Scientist: The starting design is a 70-residue minibinder: NIAEILAEMIGKWLKNIELLSYESLVDYGEFLKSKLKSTDDEKLRKRIKEALERMKREAKKRGKPTESFN

Its target is a DUF4275 family protein from Pyxidicoccus: MNVMDFVSALSRCGTFTEVPRRERWRWMQEWRGVYASALHEATGEWKHGRHDWHVFSFGYTHGLSGSKARHAYSLERPGSLLVIPESEALPAGRLDANLLPDLFSLNQDVHVFPPDLSWTMSFTHEMSAGIGPYFCRRETSMPQD

Predicted structure:
């Protein structure tokens, strides 16, 4: 995937502003704290396999997948979003979105989420094989008992 | 139950196995080998072994290493 094509796709949806590498790293650490917590509790690791979206594909965290994920994502409001590709060859950034970015056809591993991490839409490079995308809402703490 | 959830995930991985990247086959193979070491459920073990064998054949078909599926 060409960087210009990636940035162009995001720019059609709003104003895309690249973030420094240190900030993209910190955003993915926060993402893992929310969406990979069950993996960490089960294994002691924050990532299993080569991709962060494996928390969904290996079943550690329950998310919607495929057409159900795309539908749930389509119901979210545009606004302030983080767009974090797993490949460091692509820029991560903030998107002040007028339209939700649809990255399904790019075949890239990209996480899209608001800054409060209330939900995540995780696109994968394996969507043509029927793996992903994944959509998950942040679960609120529930009282025990 | 865990066995049913894992069987469903395996089914999704195998459905279009020819379209999966070799990288993903390796990730799934290593995950399945790990599960095989930690489960005593014989039906699940059989399902996992069959999936690993299917992934091994796909890797061989592509001329790729097969260690992740042994």
């Amino acid at each position: 995937m060409n960087v210009m094509d990636f940035v162009s796709a995001l720019s059609r949806c709003g104003t895309f502003t690249e973030v420094p590498r240190r900030e993209r790293w910190r955003w993915m650490q926060e993402w893992r704290g929310v969406y990979a917590s069950a993996l960490h509790e089960a294994t002691g690791e924050w990532k299993h396999g080569r991709h962060d979206w494996h928390v969904f594909s290996f079943g550690y965290t329950h998310g919607l997948s495929g057409s159900k994920a795309r539908h749930a994502y389509s119901l979210e409001r545009p606004g302030s979003l983080l767009v974090i590709p797993e490949s460091e060859a692509l820029p991560a950034g903030r998107l002040d979105a007028n339209l939700l970015p649809d990255l399904f056809s790019l075949n890239q591993d990209v996480h899209v989420f608001p800054p409060d991490l209330s939900w995540t839409m995780s696109f994968t490079h394996e969507m043509s094989a029927g793996i992903g995308p994944y959509f998950c809402r942040r679960e609120t703490s529930m009282p025990q008992d | 139950n865990i066995a049913e959830i894992l069987a469903e995930m395996i089914g999704k991985w195998l459905k279009n196995i020819e379209l999966l990247s070799y990288e993903s086959l390796v990730d799934y193979g290593e995950f399945l080998k790990s599960k095989l070491k930690s489960t005593d459920d014989e039906k699940l073990r059989k399902r996992i072994k069959e999936a690993l064998e299917r992934m091994k054949r796909e890797a061989k078909k592509r001329g790729k290493p097969t260690e992740s599926f042994n």

How does the binder sit?

Colleague: All structures and binding effects here are computed, not measured. Binder helices 1 and 2 gather around target F58, and helix 2 also reaches target R50 and H54. The loop between them lies against target E126 and A129.

Scientist: Trial 1 mutates the binder with M9L/S21A/D27S. M9 touches target F58, S21 hydrogen-bonds to target E126, and D27 bonds to target R50 and H54. What happens?

Colleague: It comes out far behind the start in the prediction, with no reliable placement. Removing serine's hydroxyl and aspartate's charge probably costs polar anchors.

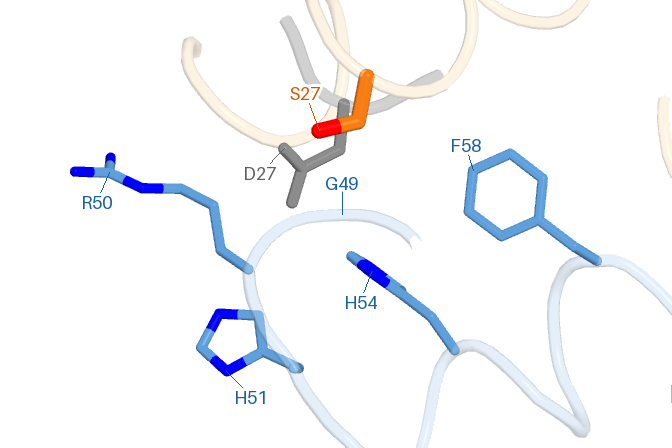
D27S is shown near target R50 and H54, with the old side chain gray, the new one orange and target residues blue. The close-ups each come from a single predicted structure, whose polar contacts are dashed; a bond that most other predictions lack is treated as absent in the text.

Scientist: Trial 2 is D27S/F31M. D27 forms a salt bridge with target R50, while F31, also in helix 2, meets target H48, F58 and Y60.

Colleague: Predicted affinity is far lower than the start's, and the pose is uncertain. Losing the charge, the aromatic ring or both could be responsible.

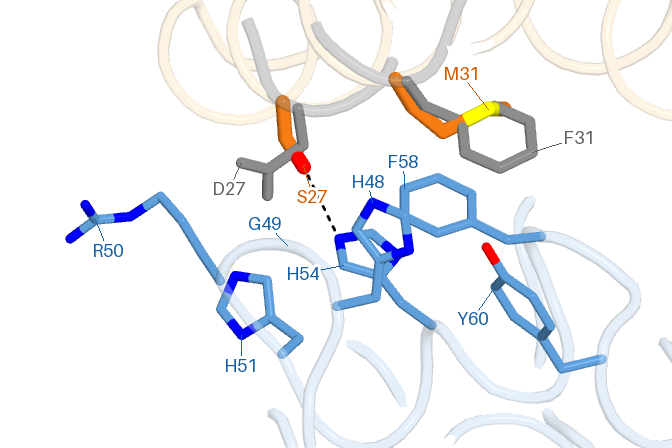
D27S/F31M is shown with target R50, H54, F58 and Y60.

Scientist: And trial 3, L19V/E23D? Loop residue L19 touches target A129, and E23 has a salt bridge to target R50 and a hydrogen bond to target H51.

Colleague: The pair is predicted to weaken binding. V19 still touches target A129 and D23 target R50, but both polar bonds go, and binder L20 leaves target A129. The shorter side chains may fit less snugly here.

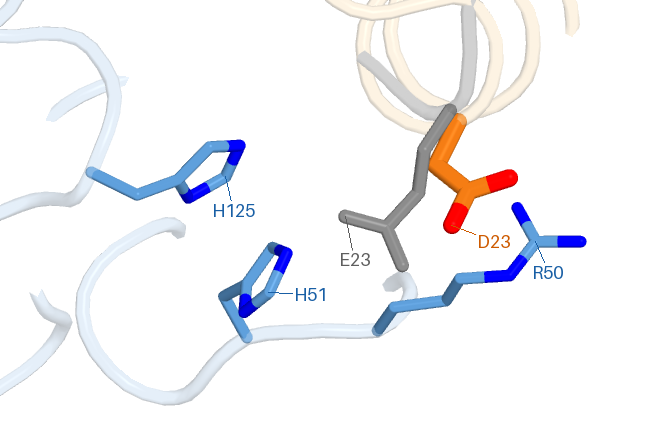
E23D appears beside target R50, H51 and H125.

Scientist: Trial 4, M9F/F31V, changes two residues that lean on target F58.

Colleague: It falls behind the start in the prediction. F9 meets target S57 instead, V31 loses target Y60, and binder D27 loses its salt bridge. Valine may be too short to span this aromatic patch.

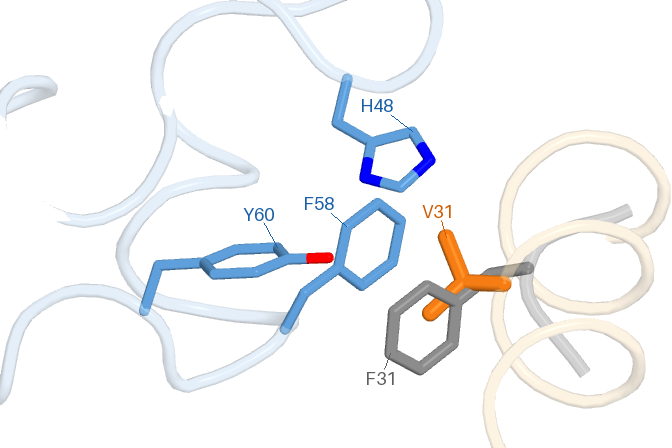
F31V is drawn with target H48, F58 and Y60.

Scientist: Trial 5 is K12N/Y28M. In helix 1, K12 grazes target S65 and I131; in helix 2, Y28 rests against target H54 and F58.

Colleague: Predicted affinity is much higher, making this the running best. N12 brushes target G130 and I131, and M28 brushes target F58 and I131. Binder L20 gains contact with target E126, while binder E23 loses its salt bridge. These contacts don't explain so large a gain, and neither mutation can take sole credit.

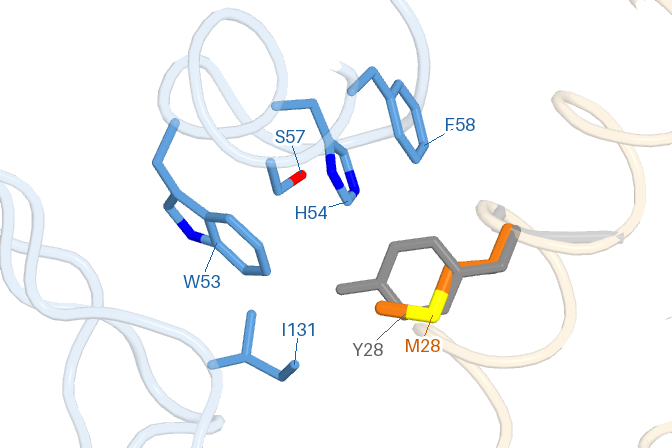
Y28M is shown among target H54, F58 and I131.

Scientist: With K12N/Y28M carried forward, trial 6 adds S24H/M28Y/E67P. S24 hydrogen-bonds to target E126, M28 skims target F58, and E67 has no lasting target contact.

Colleague: The prediction puts it far behind the running best, without a dependable pose. Histidine may be too bulky for serine's place, though the other mutations could contribute.

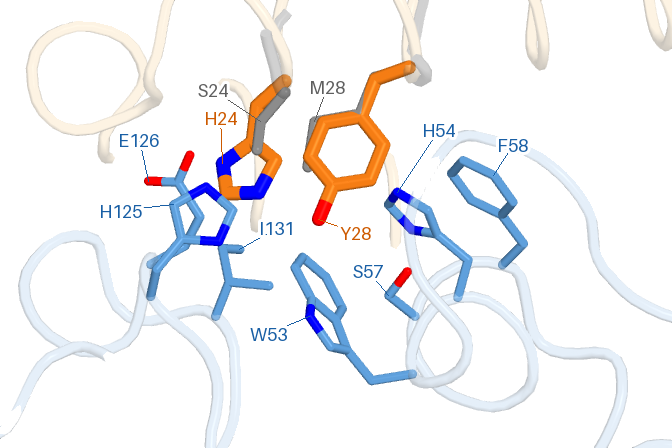
S24H/M28Y is laid onto the earlier pose, near target H54, F58 and E126.

Scientist: What about trial 7, D27R/F31M? D27 pairs with target R50, and F31 lies against target F58 and Y60.

Colleague: It is predicted to weaken binding sharply. No trustworthy arrangement emerges, plausibly because the new arginine puts positive charge beside target R50.

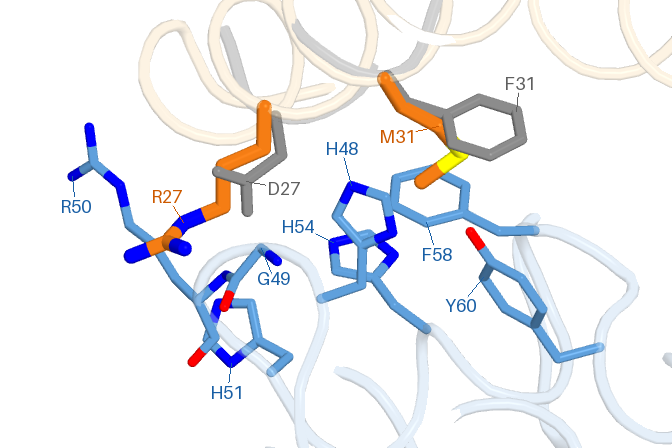
D27R/F31M is overlaid on the earlier pose, with target R50, F58 and Y60.

Scientist: Trial 8 is L20D/S21T/S24N. L20 touches target E126 and A129, and both serines hydrogen-bond to that glutamate.

Colleague: Predicted affinity is far lower, and the binder's position is unresolved. Aspartate may repel target E126, while the larger replacements for serine may disturb the hydrogen bonds.

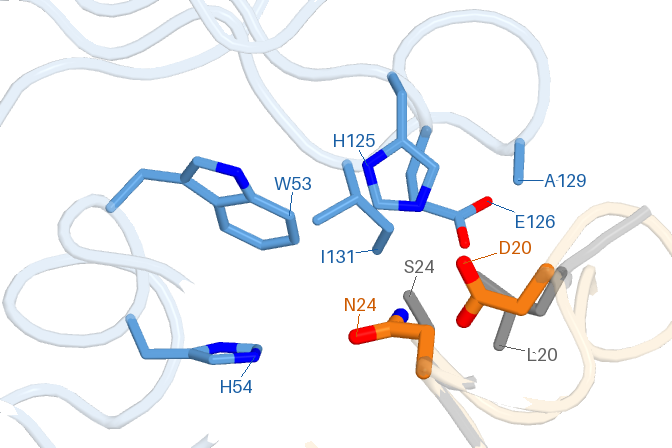
L20D/S24N is placed on the earlier pose, beside target E126 and A129.

Scientist: Trial 9 makes L19F/S21K in the loop, where L19 meets target A129 and S21 bonds to target H125 and E126.

Colleague: This comes out far behind in the prediction, with no settled placement. Although lysine complements glutamate's charge, it is probably too long to reproduce serine's close hydrogen bonding.

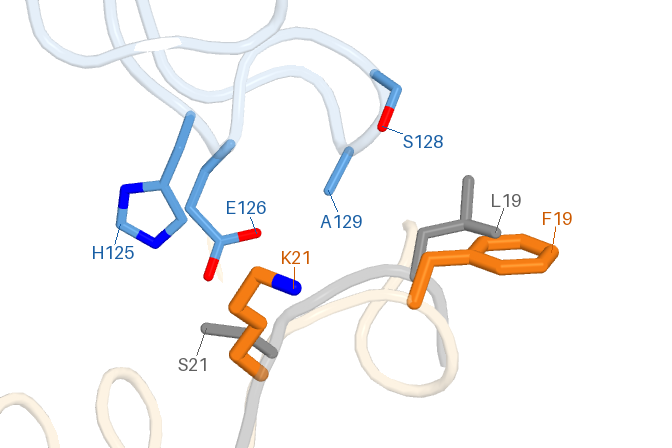
L19F/S21K appears with target H125, E126 and A129.

Scientist: Trial 10 is N16L/L20D/F31Y. N16 hydrogen-bonds to the backbone of target A129, L20 touches that alanine, and F31 contacts target F58 and Y60.

Colleague: Binding is predicted to be much weaker, and the new contacts can't be read reliably. L20D is again a suspect, putting an acid near target E126, but it isn't isolated.

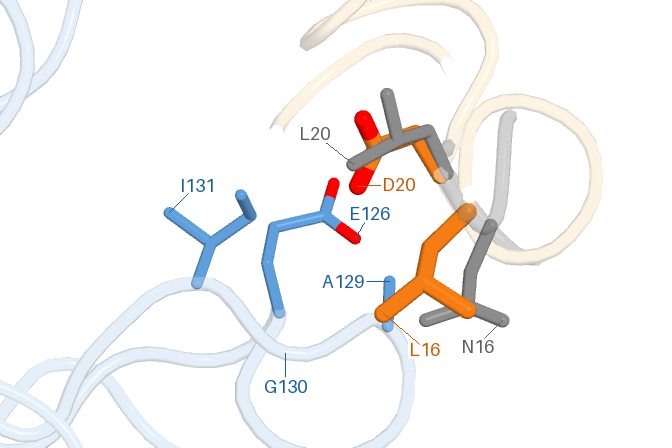
N16L/L20D is superimposed on the earlier pose, near target E126 and A129.

Scientist: How does trial 11, E23F/D27E, fare? E23 hydrogen-bonds to target H51, and D27 to target R50 and H54.

Colleague: Its predicted affinity is far lower. F23 touches target R50 but loses the histidine bond. E27 keeps the bond to that arginine's backbone, yet loses the salt bridge and target H54. Binder L20 and S24 also loosen against target E126. Position 27 seems to need the right length as well as charge, though F23 may share the blame.

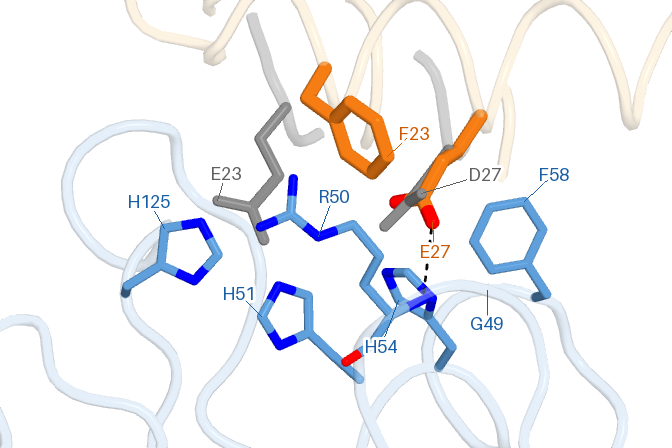
E23F/D27E is shown with target R50, H51 and H54.

Scientist: Trial 12 is N12L/E23D. N12 lightly contacts target G130 and I131, while E23 meets target R50 and H51.

Colleague: Predicted affinity is about unchanged, so the running best stays. L12 grazes target A129 and I131, and binder N16 loses its bond to the target backbone. D23 gives up target H51 but gains a salt bridge to target R50, possible compensation that is absent in trial 3.

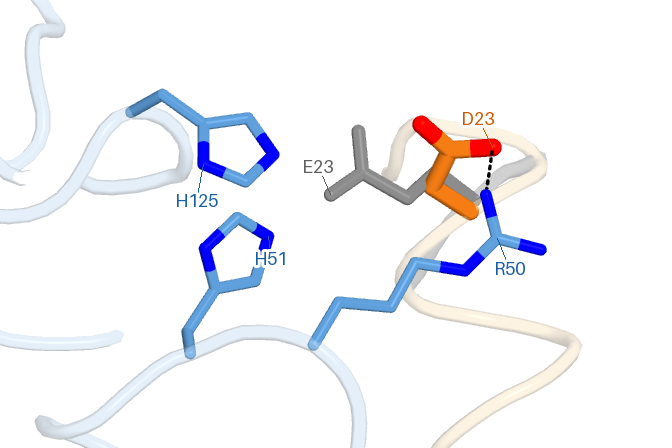
E23D is drawn near target R50, H51 and H125.

Scientist: Trial 13 is I5K/E23K/M28Y. I5 in helix 1 touches target H62, E23 lies against target R50 and H51, and M28 brushes target F58 and I131.

Colleague: It lands far behind in the prediction and lacks a credible pose. Repulsion between binder K23 and target R50 is one possible cause.

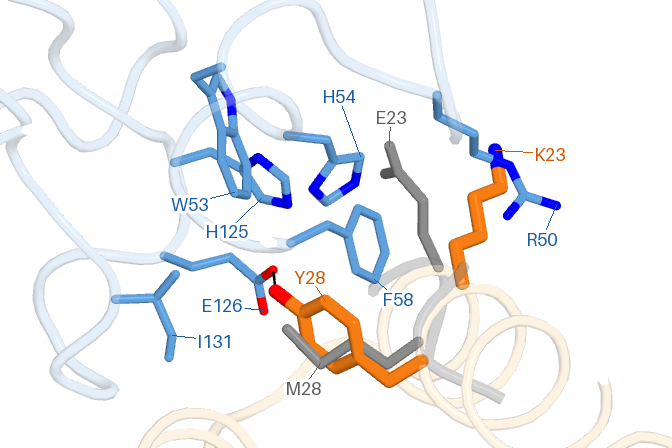
E23K/M28Y appears with target R50, H54 and F58.

Scientist: Trial 14 is M9I/W13M/M28Y. M9 and W13 press against target F58 from helix 1, while M28 only just reaches it.

Colleague: This comes out ahead in the prediction and becomes the running best. I9 keeps target F58, M13 merely grazes target I131, and Y28 regains target H54 and F58. Binder N16 loses its bond to the target backbone. A smaller residue at 13 may suit tyrosine's return, but the mutations' effects can't be separated.

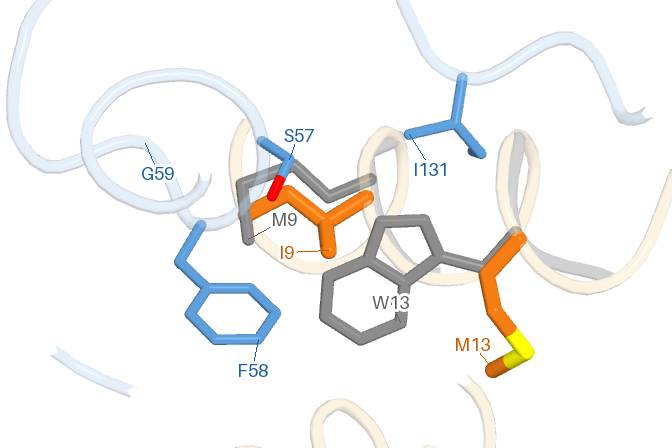
M9I/W13M is shown beside target F58 and I131.

Scientist: From that design, trial 15 makes I9L/N12K/M13W. I9 contacts target F58, and N12 and M13 both skim target I131.

Colleague: The set is predicted to weaken binding. Yet L9 and W13 touch target F58, K12 hydrogen-bonds to target S65, and binder W13 and Y28 bond to target S57. The added contacts don't explain the decline.

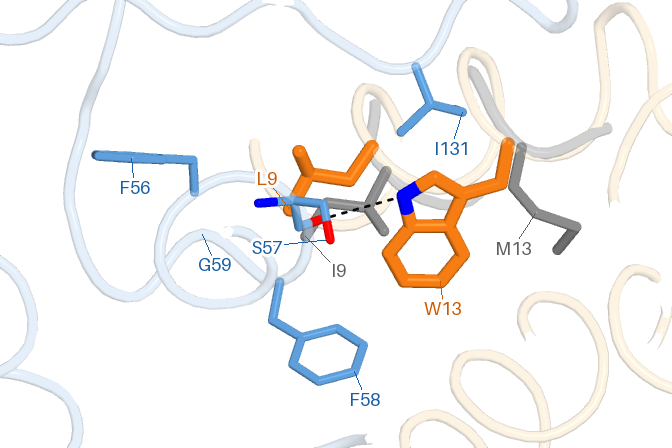
I9L/M13W is drawn with target S57, F58 and I131.

Scientist: Trial 16 is L19Y/S21N. L19 rests on target A129, and S21 bonds to target E126 through both backbone and side chain.

Colleague: Predicted affinity is much lower, with no convincing placement. The loop may lack room for larger side chains at one or both positions.

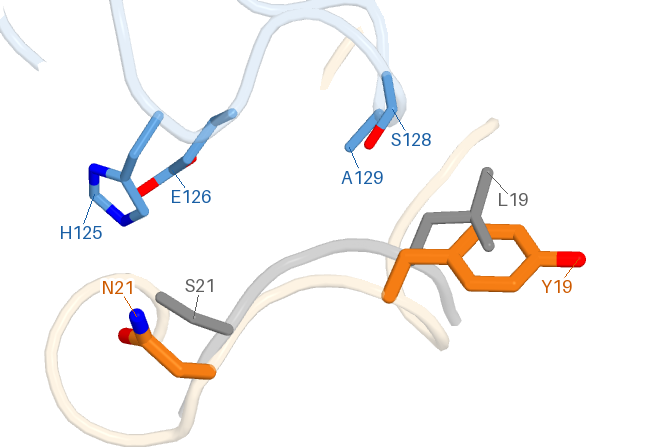
L19Y/S21N appears near target H125, E126 and A129.

Scientist: Which design is best overall?

Colleague: That of trial 14, far ahead of the start in the prediction. With Y28 restored, its net mutations are M9I/K12N/W13M: NIAEILAEIIGNMLKNIELLSYESLVDYGEFLKSKLKSTDDEKLRKRIKEALERMKREAKKRGKPTESFN

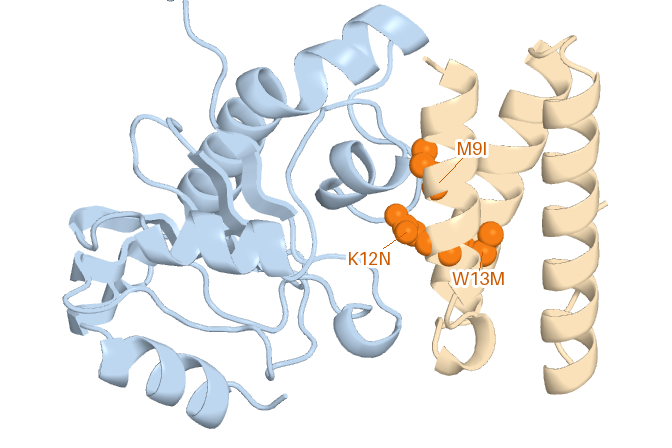
The final complex has the target pale blue, the binder pale orange and side chains that differ from the start as orange spheres.

Scientist: So what does this target want from a binder?

Colleague: The predictions favor two polar anchors: a short acid, binder D27, against target R50 and H54, and small hydroxyls, binder S21 and S24, at target E126. An acid at binder 23 also suits target R50. Around target F58 they favor hydrophobic I9 and aromatic Y28 and F31, with N12 and M13 nearby as part of the best combination. Binder N16, L19 and L20 cover target A129.

They disfavor positive charge facing target R50, an acid beside target E126, bulkier replacements for the serines, and changing the length of binder D27. Because the mutations come in groups, each single-position preference remains an inference.